# Reading side-chain swaps in a minibinder for a MerR family regulator

The target is a MerR family transcriptional regulator from Gammaproteobacteria, or possibly one domain of it: MSKDLLSLMTGEILEQDVELTLGELCKACQTSAEQVFELIQEGVIEPRGREPSRWRFSGISVRRVRCVQRLEQDLGVNIAGAALALDLLEELELLRSRLRRLND

The starting design is a 64-residue minibinder: SQEETIIAASNFTKEFLRQGFPPEEIEAVANRYLAENGVEDEETKRFFRRVAKYQLEEFLAEMQ

A model of the two together, with the target as the first chain:
Amino acid sequence: MSKDLLSLMTGEILEQDVELTLGELCKACQTSAEQVFELIQEGVIEPRGREPSRWRFSGISVRRVRCVQRLEQDLGVNIAGAALALDLLEELELLRSRLRRLND
Amino acid sequence: SQEETIIAASNFTKEFLRQGFPPEEIEAVANRYLAENGVEDEETKRFFRRVAKYQLEEFLAEMQ
Repeated sequence: MSKDLLSLMTGEILEQDVELTLGELCKACQTSAEQVFELIQEGVIEPRGREPSRWRFSGISVRRVRCVQRLEQDLGVNIAGAALALDLLEELELLRSRLRRLND
Repeated sequence: SQEETIIAASNFTKEFLRQGFPPEEIEAVANRYLAENGVEDEETKRFFRRVAKYQLEEFLAEMQ
């Protein structure tokens, strides 16, 4: 989660680039480490670092976790279905962005 | 905690590979490890084994 988002949500300010530990990611997304691990297994997010104690997650990871949570909640799909839907939505946004540039 | 389980499973998997166990034995060796450490909670054991198998595949892929 970005340092600005953390400041707004918790009243805390992160002084560095937004890189969250596993515990911080779980807290920011109000989810469990097991759920985050499932997202890693599905390729939804990818930690930076070899060892779990040293894993770091970017603000992109926070956004993707929250999107998957909403997809599961709104559509009742499992995590694999949410991951596929997320990938398709991101591809649609990329294509729409390209179309906007062509129309400009 | 689940974070501690993830870390422990990863450390277990590194040691498993360092000792040269065949990859297919990871579940049996993990079960023995969990028993030796007094882990009784079935959900914790299942989660530990899931993480160990994932870490094994990641570590093996990195060795190529």

The target's site combines a nonpolar patch (L22, A33, F37, I40, P52 and W55) with acidic E34, E38 and E51, polar Q41 and S53, and basic R50. Most of these lie in helices, while R50, E51 and W55 lie in loops. The binder meets them with helices 1 and 3.

Every structure and outcome here comes from a model's prediction, not from an experiment. Each step is compared with the parent sequence, meaning the best design up to that point.

## Q to L at position 2

If the parent sequence acquires Q to L at position 2, which way does predicted binding move? Downward, most likely.

In helix 1, the binder's Q2 rests against target E34 and hydrogen-bonds to it and to the backbone of A33 and E34. Leucine only grazes target S32, A33 and E34. It has no amide to make those bonds, which probably explains the loss, and Q2 stays.

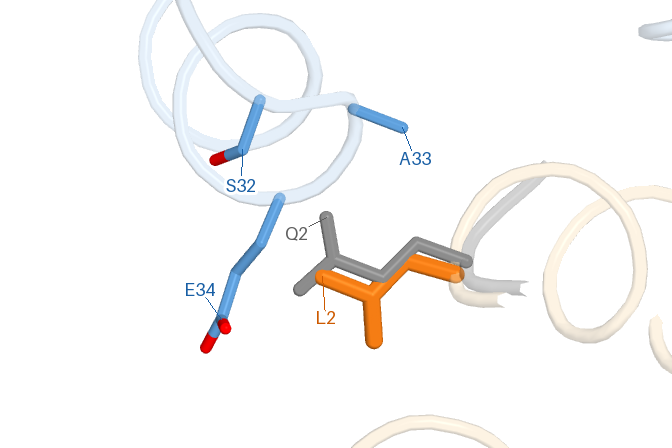
Q to L at position 2 beside target S32, A33 and E34, with the old side chain gray, the new one orange and the target's residues blue. Only one of the repeated predictions is pictured each time, with dashes for its possible hydrogen bonds; the text goes by what most predictions agree on, which may be fewer bonds.

## Y to D at position 54

Does Y to D at position 54 sacrifice binding strength? Yes, the predicted loss is large.

The binder's Y54, in helix 3, lies against target F37, I40 and Q41. With aspartate, the model finds no reliable placement for the binder. A short, charged group is probably a poor substitute for a ring on this largely nonpolar surface, and the swap is dropped.

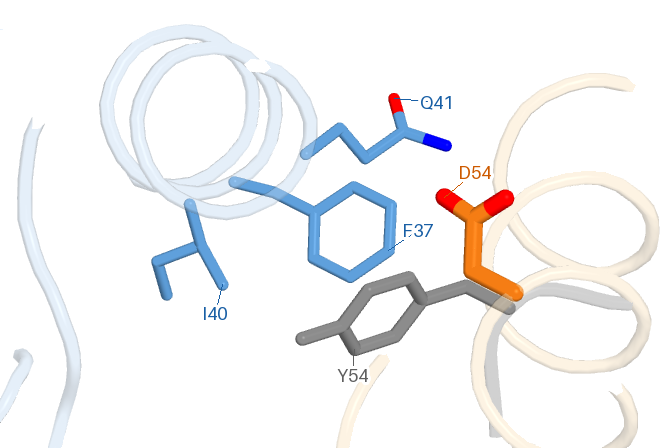
Y to D at position 54, laid onto the earlier design's pose, with target F37, I40 and Q41.

## E to M at position 3

Is the design a worse binder after E to M at position 3? Yes, it is predicted to bind far worse.

The binder's E3, in helix 1, leans on target L22. Methionine might seem a natural partner for leucine, yet the modelled complex becomes uncertain. The contacts do not explain why, and the parent sequence stands.

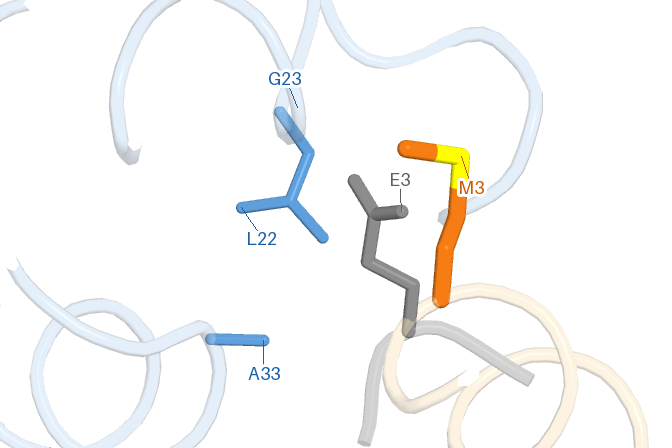
E to M at position 3, with target L22, G23 and A33.

## E to I at position 3

What is the verdict on E to I at position 3: tighter, looser or the same? Tighter, by prediction.

Isoleucine meets target L22 just as glutamate does, but brings no charge to that nonpolar neighbor. Since methionine fares badly, being nonpolar is not enough, and the compact, branched shape may be what fits. I3 joins the parent sequence.

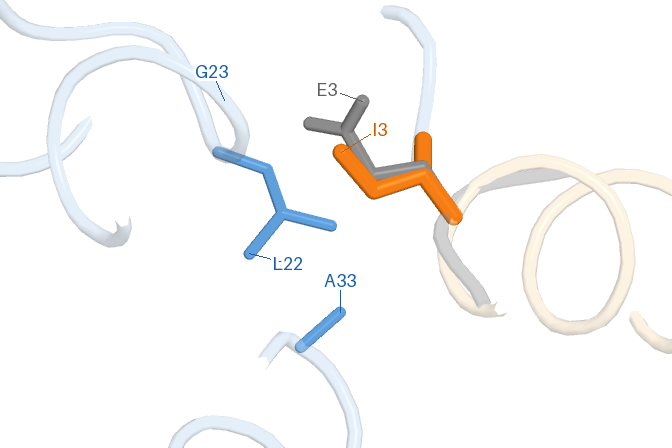
E to I at position 3, with target L22, G23 and A33.

## F to Y at position 21

Suppose the parent sequence takes F to Y at position 21: where does predicted binding go? Probably nowhere; it stays about level.

This binder residue sits in a loop, and neither ring keeps in touch with the target. The added hydroxyl seems to have nothing to offer the interface, and F21 stays.

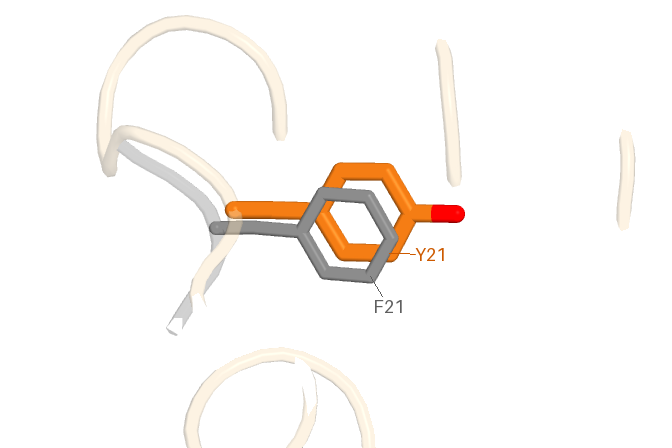
F to Y at position 21, with no target residue near enough to draw.

## I to F at position 3, I to L at 7 and R to S at 50

Do I to F at position 3, I to L at position 7 and R to S at position 50 cost binding strength? Yes, a great deal in the model.

In the parent sequence, I3 meets target L22 and I7 meets target S53, while binder R50 forms a salt bridge with target E34 and a hydrogen bond to Q41. The variant has no dependable bound arrangement. A bulky ring may crowd position 3, and serine may be too short at 50, but the blame cannot be divided. None is kept.

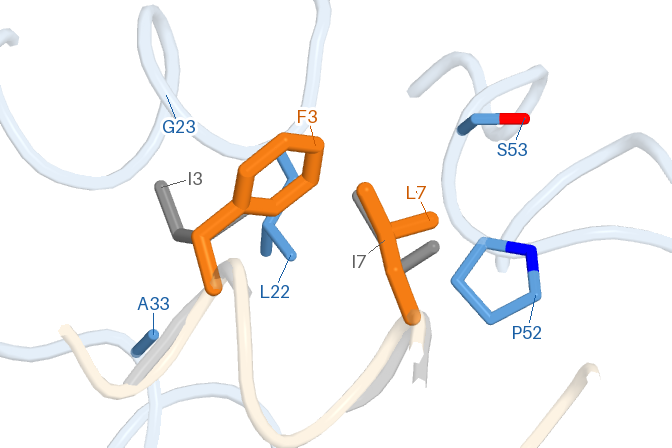
I to F at position 3 and I to L at position 7, laid onto the earlier design's pose, with target L22, A33, P52 and S53.

## E to L at position 62

Does E to L at position 62 make a worse binder than the parent sequence? Yes, computed binding is far worse.

The binder's E62, near the end of helix 3, lies against target R50 and forms a salt bridge with it. Leucine cannot pair with that positive charge, which may be why the model no longer places the binder with confidence. E62 stays.

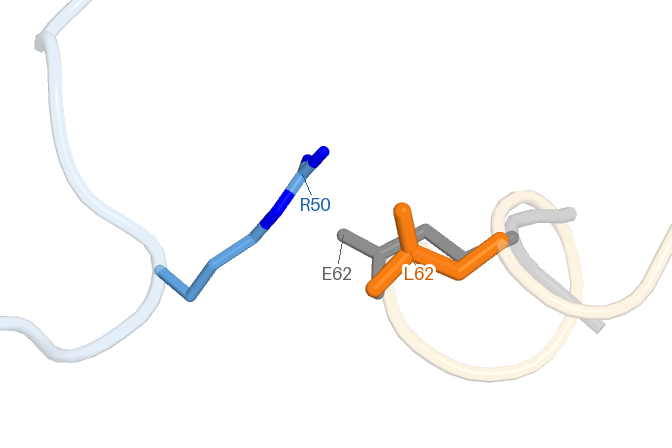
E to L at position 62, with target R50.

## S to Y at position 10, F to E at 47 and V to R at 51

Is binding tighter, looser or the same with S to Y at position 10, F to E at position 47 and V to R at position 51? Much looser, the model predicts.

Before the swaps, binder S10 touches target P52, F47 covers target E34 and F37, and V51 also meets F37. Afterward, the binder's placement is unresolved. Charges beside target F37, repulsion from E34 or crowding at P52 could each contribute. All three swaps are discarded.

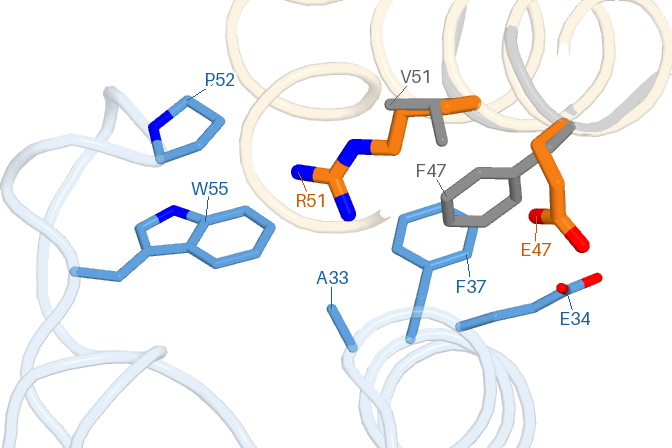
V to R at position 51 and F to E at position 47, laid onto the earlier design's pose, with target E34, F37, P52 and W55.

## R to G at position 50

If the parent sequence acquires R to G at position 50, which way does modelled binding move? Steeply downward.

The binder's R50, in helix 3, gives up its salt bridge to target E34 and its hydrogen bond to Q41. Glycine hardly reaches target F37 and Q41, and a new contact between binder Y54 and target W55 does not compensate. Removing the side chain probably leaves a gap and may loosen the helix, so R50 stays.

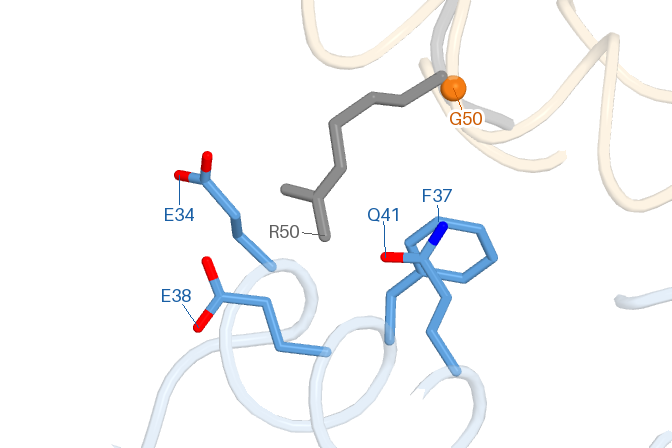
R to G at binder position 50, with target E34, F37, E38 and Q41.

## I to M at position 6, E to R at 43 and F to M at 47

Do I to M at position 6, E to R at position 43 and F to M at position 47 sacrifice binding strength? No, predicted strength improves.

In helix 1, M6 keeps isoleucine's contacts with target A33, P52 and W55 and also reaches L22 and F37. In helix 3, E43 has no lasting partner, whereas R43 forms a salt bridge with target E34. M47 still touches target E34 but lacks the old ring's contact with F37.

Elsewhere, binder R50 moves its salt bridge from target E34 to E38, Y54 reaches target W55, and Q55 hydrogen-bonds to the backbone of target R50. Binder Q2 no longer nestles against E34.

Fuller nonpolar coverage and better charge matching are both plausible causes, though no swap is tested alone. All three enter the parent sequence.

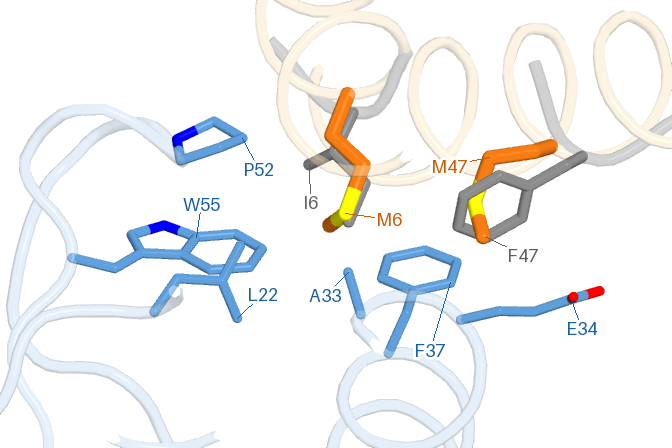
I to M at position 6 and F to M at position 47, with target L22, A33, E34, F37, P52 and W55.

## F to Y at position 21

Is this parent sequence a worse binder after F to Y at position 21? No, it is expected to bind about the same.

As before, the binder's loop residue makes no sustained contact with the target, with or without the hydroxyl. F21 is retained.

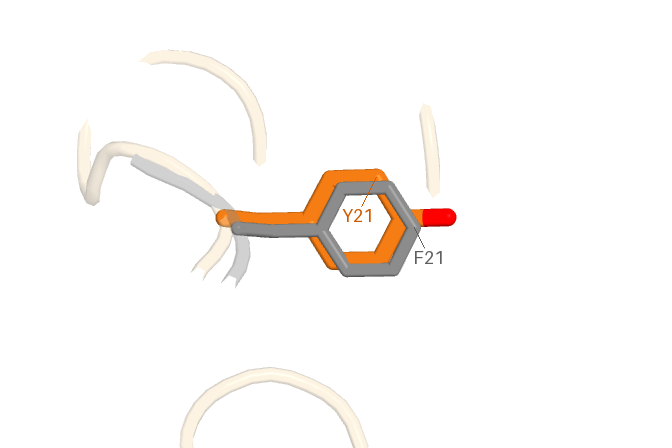
F to Y at position 21, with no target residue close enough to show.

## I to R at position 3, V to I at 51 and E to S at 62

Tighter, looser or the same: what follows from I to R at position 3, V to I at position 51 and E to S at position 62? Far looser predicted binding.

Binder I3 and V51 ordinarily meet target L22 and F37 respectively, and E62 pairs with target R50. The variant yields no trustworthy complex. Arginine brings charge to a nonpolar contact, isoleucine adds bulk, and serine cannot make the salt bridge. Any of these might matter, and none is carried forward.

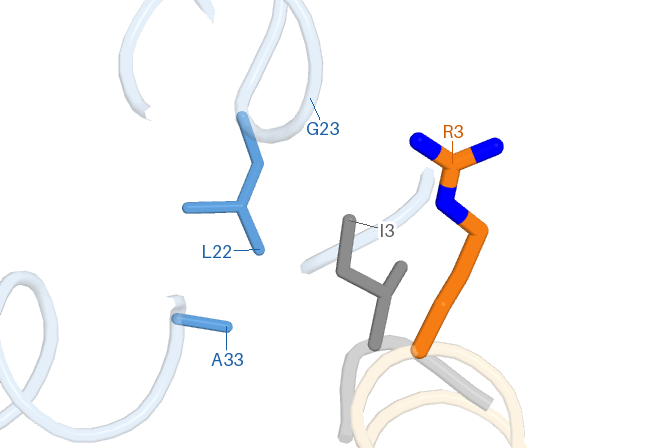
I to R at position 3, laid onto the earlier design's pose, with target L22, G23 and A33.

## N to D at position 11, E to R at 57 and F to Y at 59

Where does binding go if the parent sequence takes N to D at position 11, E to R at position 57 and F to Y at position 59? Far downward, according to the model.

In helix 1, N11 brushes target E51, while D11 holds no contact. In helix 3, R57 skims target Q41 where E57 has no regular partner, and Y59 trades phenylalanine's contact with target R50 for a hydrogen bond to E51. Aspartate may repel target E51, but these modest changes do not clearly account for so large a drop. The parent sequence stands.

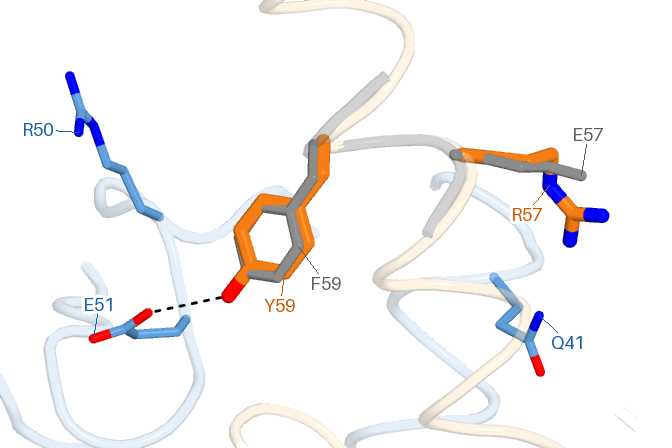
F to Y at position 59 and E to R at position 57, with target Q41, R50 and E51.

## M to L at position 47

Does M to L at position 47 give up binding strength? No, computed strength improves.

Both side chains extend from helix 3 to rest on target E34, so the contacts alone do not explain the gain. Leucine is less flexible and may pay a smaller price for settling into place. L47 joins the parent sequence.

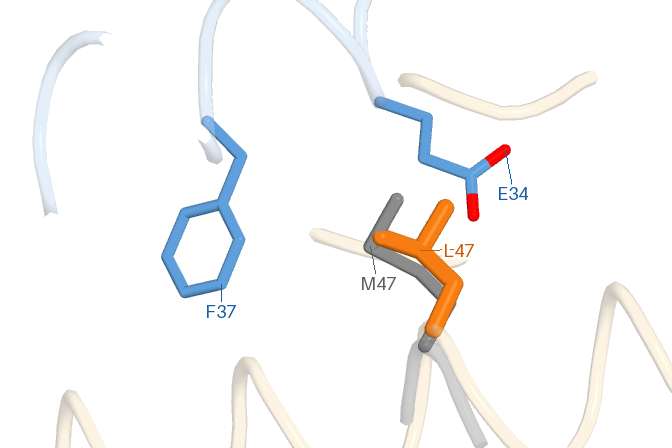
M to L at position 47, with target E34 and F37.

## R to H at position 50

Is the design a worse binder after R to H at position 50? Yes, far worse by prediction.

In the current parent sequence, binder R50 forms salt bridges with target E34 and E38, lies along F37 and hydrogen-bonds to Q41. With histidine, the model cannot settle on a placement. The shorter, stiffer ring probably cannot follow arginine's path, and the swap is dropped.

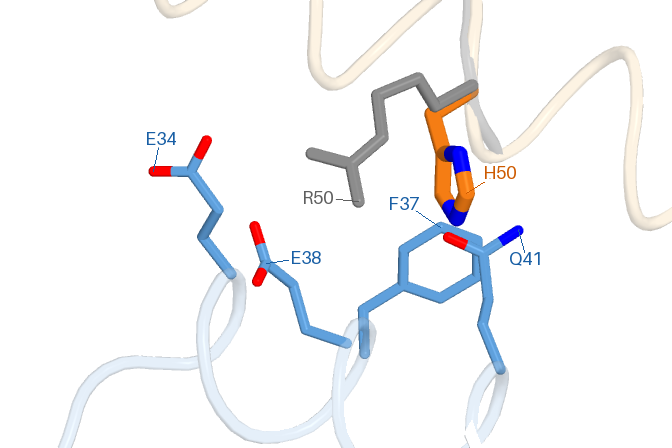
R to H at binder position 50, laid onto the earlier design's pose, with target E34, F37, E38 and Q41.

## R to M at position 50

What is the verdict on R to M at position 50: tighter, looser or the same? About the same, in the model.

Methionine loses arginine's salt bridges and hydrogen bond but still lies against target F37, while binder R46 picks up a salt bridge with target E34. Set beside glycine and histidine, this suggests that a long, flexible side chain matters more here than charge, at least when a neighbor can supply the charge. With no gain, R50 stays.

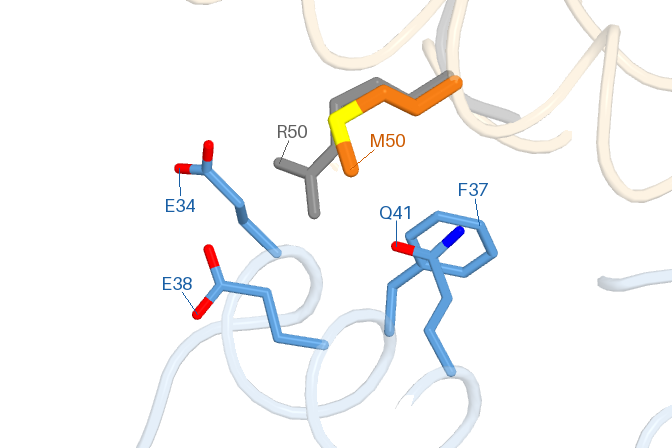
R to M at binder position 50, with target E34, F37, E38 and Q41.

## F to D at position 59

If the parent sequence acquires F to D at position 59, which way does predicted binding move? Probably neither way.

The binder's F59, in helix 3, leans on target R50, and aspartate makes no lasting contact in its place. That ring's contact apparently contributes little, a reminder that touching the target does not make a residue essential. The swap is not adopted.

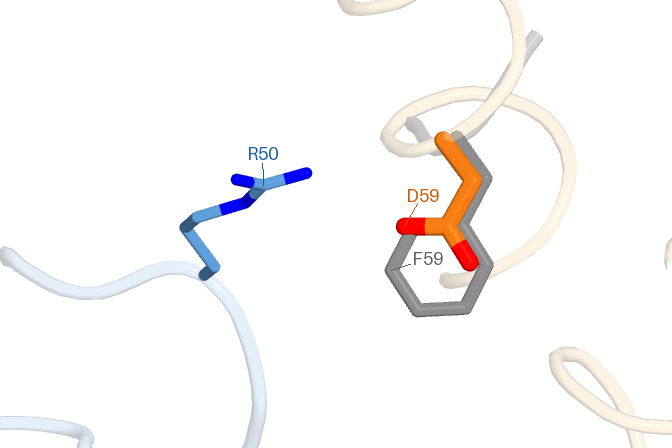
F to D at position 59, with target R50.

## Q to F at position 55

Does Q to F at position 55 sacrifice binding strength? Yes, the expected loss is large.

The binder's Q55, in helix 3, hydrogen-bonds to the backbone of target R50 and sits against E51 and P52. The variant is modelled in a different pose, with F55 against target A85, L88, L89 and L92, outside the original site. Losing the amide and adding a bulky ring may disfavor the original fit. Q55 stays.

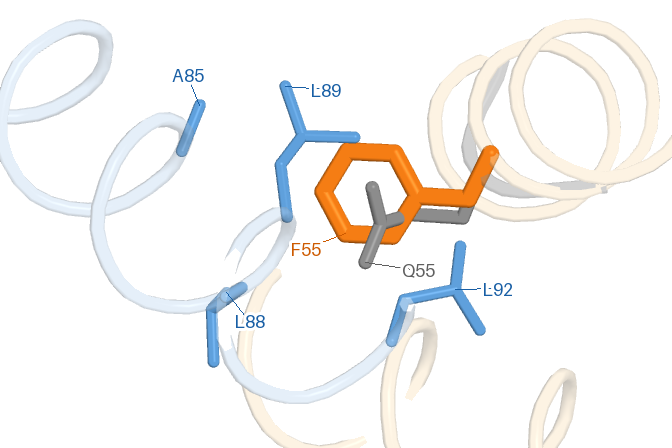
Q to F at position 55, with the old binder laid onto the new pose beside target A85, L88, L89 and L92.

## What this target wants from a binder

The best design overall carries I3, M6, R43 and L47, and is predicted to bind far better than the start, with a confidently modelled interface: SQIETMIAASNFTKEFLRQGFPPEEIEAVANRYLAENGVEDERTKRLFRRVAKYQLEEFLAEMQ

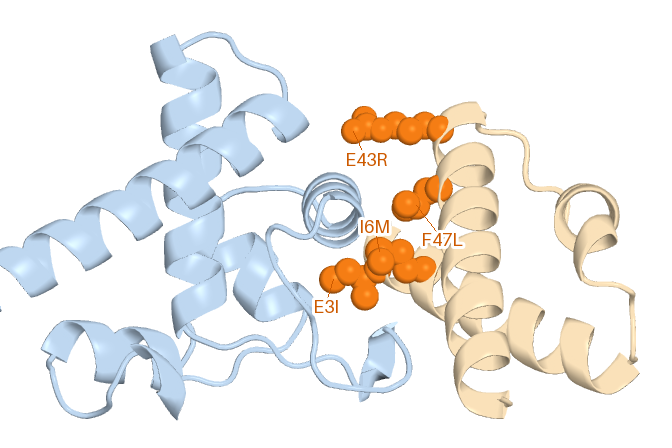
The whole final complex, with the target pale blue, the binder pale orange and the side chains that differ from the start as orange spheres.

The predictions favor well-fitted cover for the target's nonpolar patch. Helix 1 supplies branched I3 against target L22 and flexible M6 across L22, A33, F37, P52 and W55. Helix 3 supplies V51 and aromatic Y54 against target F37, with leucine preferred to methionine at position 47, beside target E34.

Around that core, they favor amides at binder positions 2 and 55 to bond with the target's backbone, an acid at 62 facing target R50, and positive charge near target E34, as R43 provides. Binder position 50 does best with a long side chain that reaches target F37, either arginine or methionine. The evidence for M6, R43 and V51 comes only from combined swaps, while positions 21 and 59 tolerate the changes tried.

The predictions argue against methionine at binder position 3, glycine or histidine at 50, and aspartate at 54. They also disfavor trading the polar side chains at 2, 55 and 62 for nonpolar ones that cannot make the same bonds.